# Substitutions in a minibinder against a putative N-acetyltransferase

The target was a putative N-acetyltransferase from Ripduovirus RP12, or possibly one domain of it.

Target sequence: MDIIRLSHEESSGILVQARQFLTGLTHFYPGFDHWFANKVVGSLDSIVLVAMEKNCLAGIALGKVGIEPKLRCVRVHDDLQGSGLGLKLIDRMLSHLESETPHCTVAEEMMHDYSRAFVKRYGFRLSDVTKGEYRQNKLEYHWN

Starting 63-residue minibinder: MSRSSRRSRRYPYTRDENGRINFAALEARLEEVGADPEVAERALRDLRRYQEEDEAERAARAS

Both the structures and the effects on binding described here were computed, not measured.

The binder's N-terminal loop lay beside target Tyr29, Trp35 and Arg72. Its following loop segment and first helix ran along target Arg125 to Val129, while its second helix crossed target Tyr141 and Trp143 and met the helix bearing Arg116 and Lys120. Each step was made on, and compared with, the best design so far, called the reference.

## 1. Ser5Lys

Binder Ser5, in the N-terminal loop, only grazed target Glu68 and Lys70. Its replacement by lysine was predicted to be neutral, and the reference stayed unchanged. The lysine merely brushed target Lys70, suggesting that neither side chain contributed much.

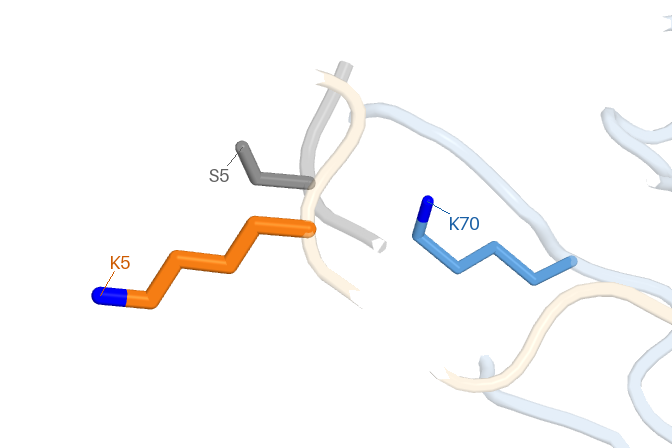
Ser5Lys beside target Lys70, with the old side chain gray, the new one orange and target residues blue. Only one of the repeated predictions is pictured each time, with dashes for its possible hydrogen bonds; some don't hold up in repeat predictions, and the text doesn't count them.

## 2. Arg9Asn + Ala35Val + Glu53Lys

In the binder's loops, Arg9 skimmed target Asp128 and Ala35 rested on target Leu139. Glu53, in its second helix, formed salt bridges with target Arg116 and Lys120. Computed binding went down sharply with these substitutions.

The binder adopted a different pose, with Val35 against target Leu126 and no lasting partner for Asn9 or Lys53. Reversing a charge beside basic target residues was a plausible cause, though it was not tested alone.

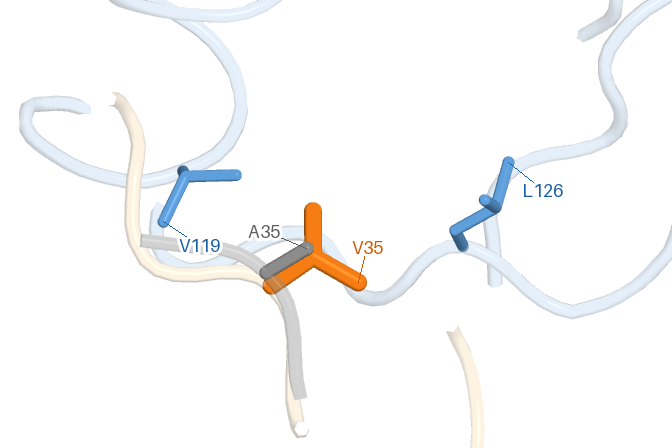
Ala35Val with target Val119 and Leu126, the reference superposed on the variant's pose.

## 3. Arg3Leu + Ser4Gly + Leu47Met

Binder Arg3 lay against target Tyr29, Phe32, Trp35 and Tyr134, and the Ser4 backbone hydrogen-bonded to target Lys70. Leu47, in the second helix, touched target Met111 and Trp143. The variant was predicted to bind far worse.

Leu3 lost target Tyr134, Gly4 lost the hydrogen bond, and Met47 exchanged target Met111 for Val119. New hydrogen bonds from binder Ser5 and Ser8 apparently did not compensate. A more flexible loop or altered helix packing could have been responsible.

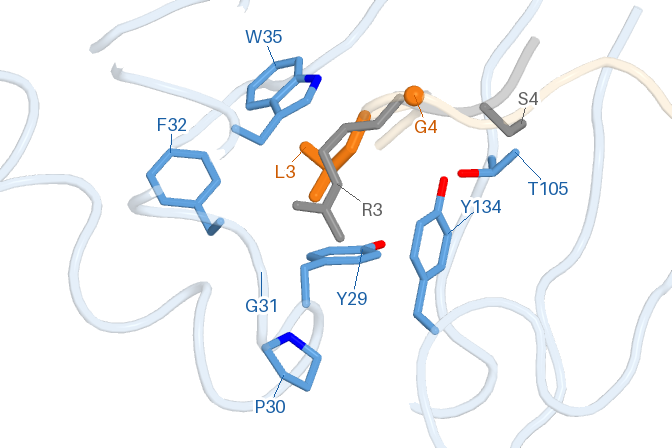
Arg3Leu and Ser4Gly near target Tyr29, Phe32, Trp35 and Tyr134.

## 4. Met1Ala + Arg3Gly + Ala35Met

Binder Met1 and Arg3 shared the target's aromatic patch around Tyr29, Met1 also bonded to the backbone of target Thr105, and Ala35 touched target Leu139. This combination was predicted to be highly damaging.

The pose shifted, Ala1 and Gly3 disengaged, and Met35 reached target Leu126 and Trp143. Shortening both N-terminal side chains probably removed surface that held the loop down, although the bulkier residue 35 may also have contributed.

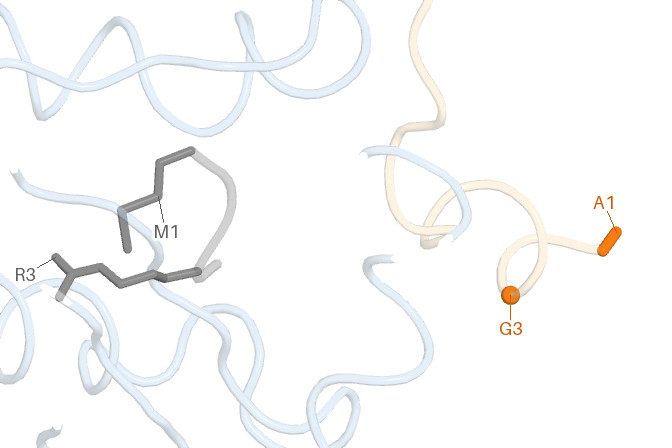
Met1Ala and Arg3Gly, the reference superposed on the variant's pose, with no target residue near enough to draw.

## 5. Arg29Lys

Arg29, in the binder's first helix, formed a salt bridge with target Asp128 and a hydrogen bond to the backbone of target Val129. Lysine here was predicted to weaken binding.

Lys29 kept the salt bridge and touched Val129, but the hydrogen bond disappeared. Despite new contacts from binder Arg15 and Leu30, preserving the charge seemed insufficient, perhaps because arginine's broad guanidinium group can serve neighboring acceptors more readily than lysine's amine.

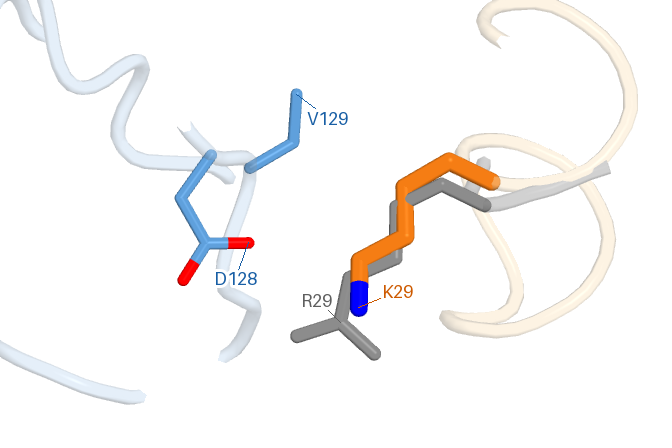
Arg29Lys with target Asp128 and Val129.

## 6. Arg3Glu + Tyr13Lys + Val39Ile

Binder Arg3 occupied the aromatic patch, loop residue Tyr13 had no persistent partner, and Val39 in the second helix touched target Glu108. Together, the substitutions were predicted to be deleterious.

Ile39 kept its contact and Lys13 remained free, but Glu3 left the patch, and binder Met1 and Ser2 lost their backbone pairing with the target. A carboxylate is poorly suited to aromatic faces, making Arg3Glu the likeliest, though unproven, cause.

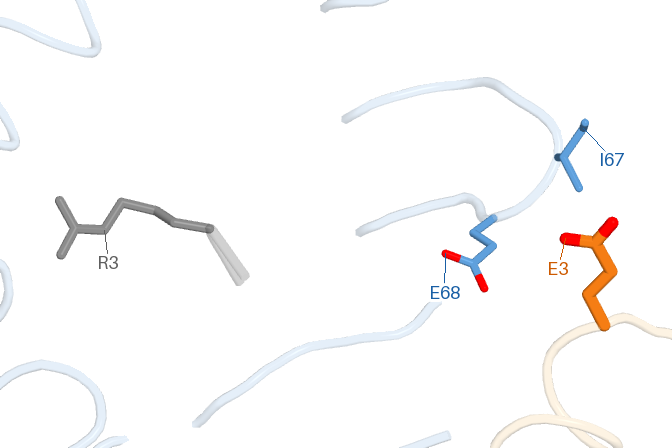
Arg3Glu with target Ile67 and Glu68, the reference superposed on the variant's pose.

## 7. Arg10Ala

Binder loop residue Arg10 leaned on target Ser127 and hydrogen-bonded to the backbone of target Asn144. Truncation to alanine was predicted to be tolerated, with no clear gain, and was not retained. Ala10 made neither contact, which implied that these interactions were worth little, as is common for exposed, flexible side chains.

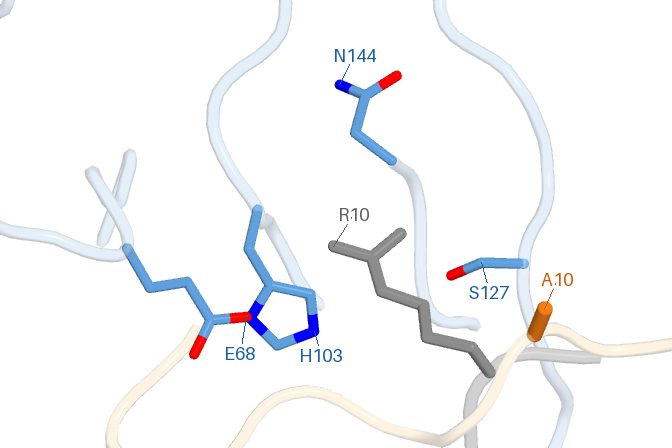
Arg10Ala with target Glu68, His103, Ser127 and Asn144.

## 8. Ser2Ile + Arg10Gln + Leu47Arg

Binder Ser2 hydrogen-bonded to target Arg72 and His103, Arg10 reached target Ser127 and Asn144, and Leu47 sat against target Met111 and Trp143. The substitutions were predicted to weaken binding greatly.

The variant could not be placed reliably, so its contacts offered no explanation. Putting a charge against the hydrophobic surface at position 47 was one likely cost, and removing the Ser2 hydroxyl was another.

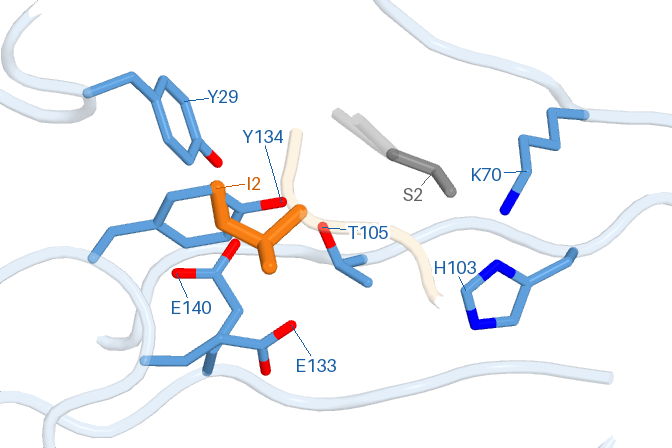
Ser2Ile near target Lys70, His103 and Thr105, the variant superposed on the reference's pose.

## 9. Arg3Tyr

Besides lying on the aromatic patch, binder Arg3 hydrogen-bonded through its backbone to target Tyr134. With tyrosine, computed binding was essentially unchanged, so arginine stayed.

Tyr3 nestled against target Tyr29, Trp35 and Tyr134 and bonded to the Tyr29 backbone. Positive charge thus appeared dispensable when another large, planar group took its place.

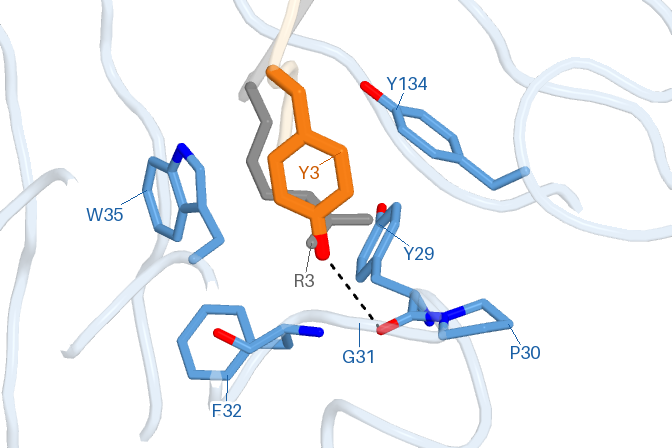
Arg3Tyr among target Tyr29, Phe32, Trp35 and Tyr134.

## 10. Ser8Ala + Leu26Ile + Arg29Asn

Binder loop residue Ser8 had no regular partner. In the first helix, Leu26 touched target Leu126, and Arg29 engaged target Asp128 and Val129. The resulting design was predicted to bind much worse.

In its new pose, Ala8 and Asn29 held no lasting contacts and Ile26 only grazed target Tyr141. Short, uncharged asparagine probably could not replace arginine, consistent with step 5, though β-branching at position 26 may have added to the cost.

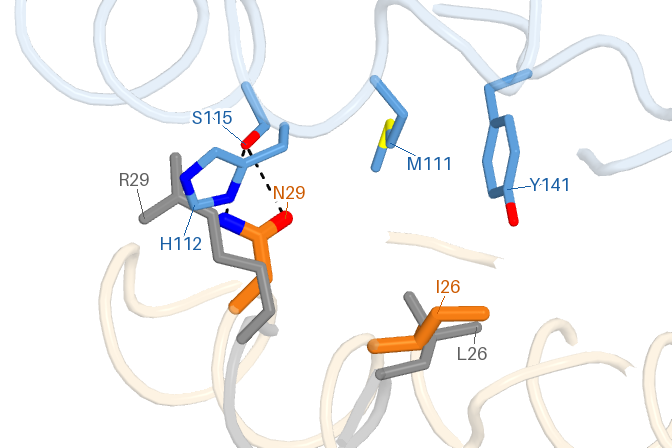
Arg29Asn and Leu26Ile with target Met111, His112, Ser115 and Tyr141, the reference superposed on the variant's pose.

## 11. Arg3Met + Leu47Phe + Glu53Tyr

Binder Arg3 faced the aromatic patch, Leu47 faced target Met111 and Trp143, and Glu53 paired with target Arg116 and Lys120. Computed binding went down.

Met3 preserved the aromatic contacts, but the pose shifted. Phe47 moved to target Leu126, Val129 and Tyr141, while Tyr53 lay on target Ser115, Arg116 and Val119 without salt bridges. Binder Arg29 also lost its bond to target Val129. The helix substitutions seemed the likelier causes, but their effects could not be separated.

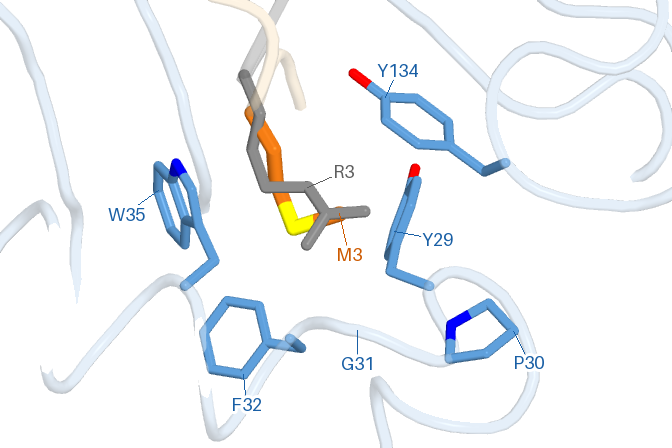
Arg3Met among target Tyr29, Phe32, Trp35 and Tyr134.

## 12. Glu53Met

Binder Glu53, the salt-bridge partner of target Arg116 and Lys120, was next replaced alone. Methionine was predicted to be strongly deleterious.

Met53 scarcely reached target Lys120, and binder Tyr50 lost its contact with that lysine too. Since methionine is similar in size to glutamate, the result pointed to the carboxylate as the feature securing this end of the helix.

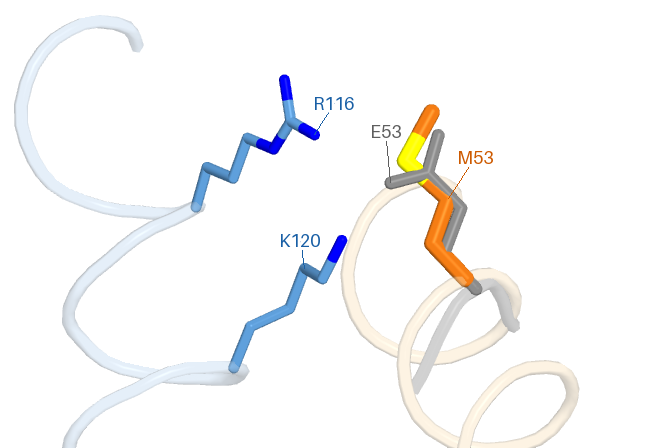
Glu53Met with target Arg116 and Lys120.

## 13. Leu47Phe

Binder Leu47 fitted against target Met111 and Trp143. On its own, phenylalanine was predicted to be severely damaging.

No dependable binding pose emerged. The rigid ring may have been too bulky for the space leucine occupied, which would also fit its relocation in step 11. Hydrophobicity alone did not seem enough, and the starting design remained the reference.

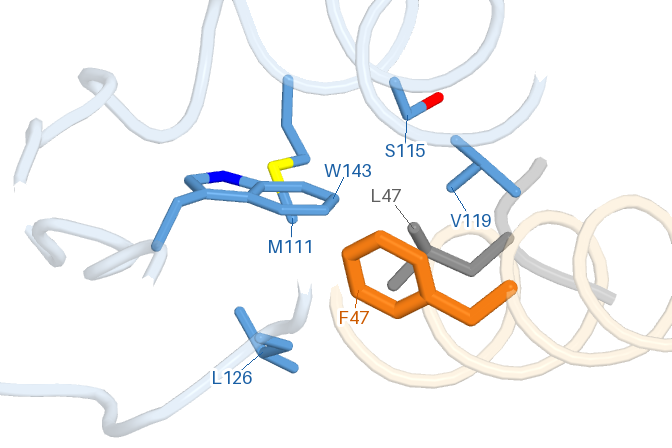
Leu47Phe near target Met111, Val119, Leu126 and Trp143.

## 14. Thr14Val

Binder loop residue Thr14 hydrogen-bonded to the backbone of target Leu126. Valine, which replaces the hydroxyl with a methyl group, was predicted to strengthen binding, and this variant became the reference.

Val14 settled against target Leu126 and Ser127. Neighboring binder Arg15 gained hydrogen bonds to the backbones of target Arg125 and Leu126, although Met1 lost its backbone pairing with target Thr105. Valine probably suited the nonpolar surface while allowing Arg15 to satisfy the target's backbone.

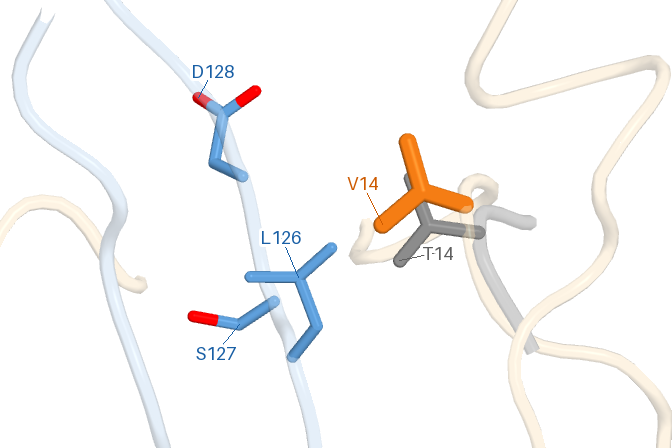
Thr14Val with target Leu126, Ser127 and Asp128.

## 15. Ser5Glu + Ile21Met + Glu53Trp

In the new reference, binder Ser5 brushed target Lys70 and Tyr134, loop residue Ile21 touched target Leu126, and Glu53 formed a salt bridge with target Lys120. Computed binding fell steeply, and the substitutions were discarded.

The pose was too uncertain to assign contacts. Losing the Glu53 carboxylate was a reasonable explanation given step 12, though the other substitutions could not be excluded.

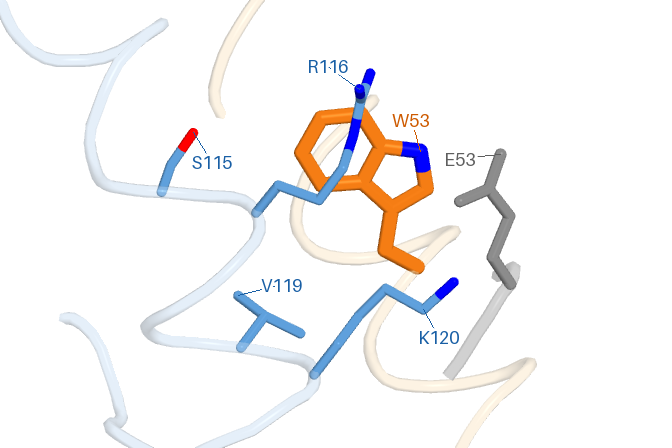
Glu53Trp with target Ser115, Arg116, Val119 and Lys120.

## 16. Pro12Asp + Leu30His + Val39Ile

Binder loop residue Pro12 rested on target Ser127, Leu30 in the first helix on target Val129, and Val39 on target Glu108. The combination was predicted to be beneficial and was carried forward.

His30 kept the Val129 contact and both touched and hydrogen-bonded to target Tyr141. Asp12 only skimmed Ser127, while Ile39 still met Glu108. Histidine's ability to pack and hydrogen-bond with the same ring offered the clearest explanation, but no variant isolated it.

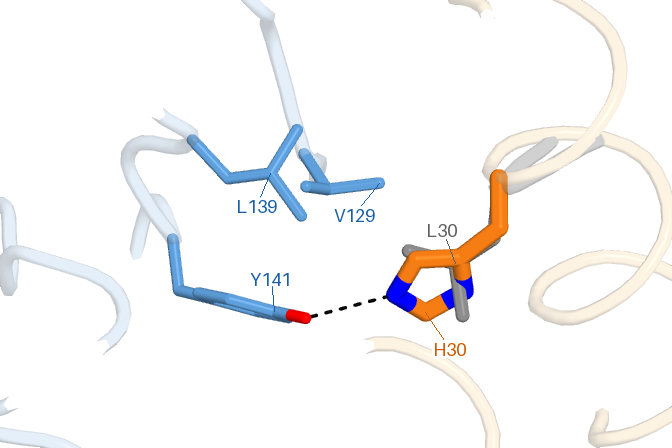
Leu30His with target Val129, Leu139 and Tyr141.

## The final design and the target's preferences

The best design carried Pro12Asp + Thr14Val + Leu30His + Val39Ile. It had a confidently modelled interface and was predicted to bind far better than the starting design.

Final sequence: MSRSSRRSRRYDYVRDENGRINFAALEARHEEVGADPEIAERALRDLRRYQEEDEAERAARAS

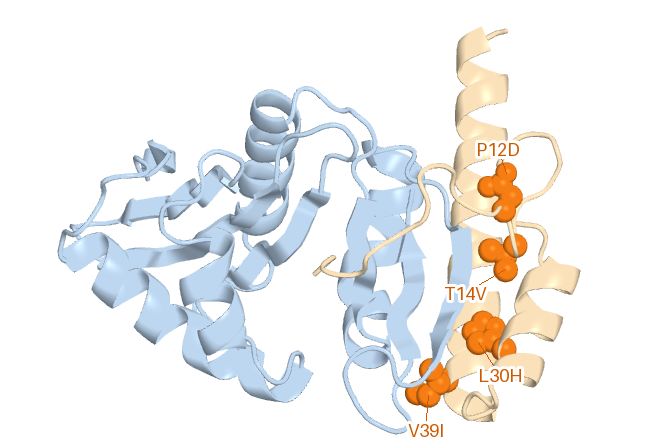
The final complex, with the target pale blue, the binder pale orange and side chains that differ from the start as orange spheres.

Single substitutions gave the firmest evidence. The predictions favored arginine at binder position 29 for target Asp128 and the Val129 backbone, leucine at 47 for target Met111 and Trp143, and glutamate at 53 for target Lys120. At position 14 they preferred nonpolar valine beside target Leu126, which binder Arg15, Ile21 and Leu26 also contacted. Less directly, they supported a hydrogen-bonding ring at 30, facing target Tyr141.

Binder position 3 accepted arginine or tyrosine against the aromatic patch, while lysine at 5 and alanine at 10 made little predicted difference. The predictions disfavored combinations that stripped the N-terminal side chains or made position 3 acidic. They also argued against removing the charge at 53, and against even the seemingly conservative lysine at 29 or phenylalanine at 47.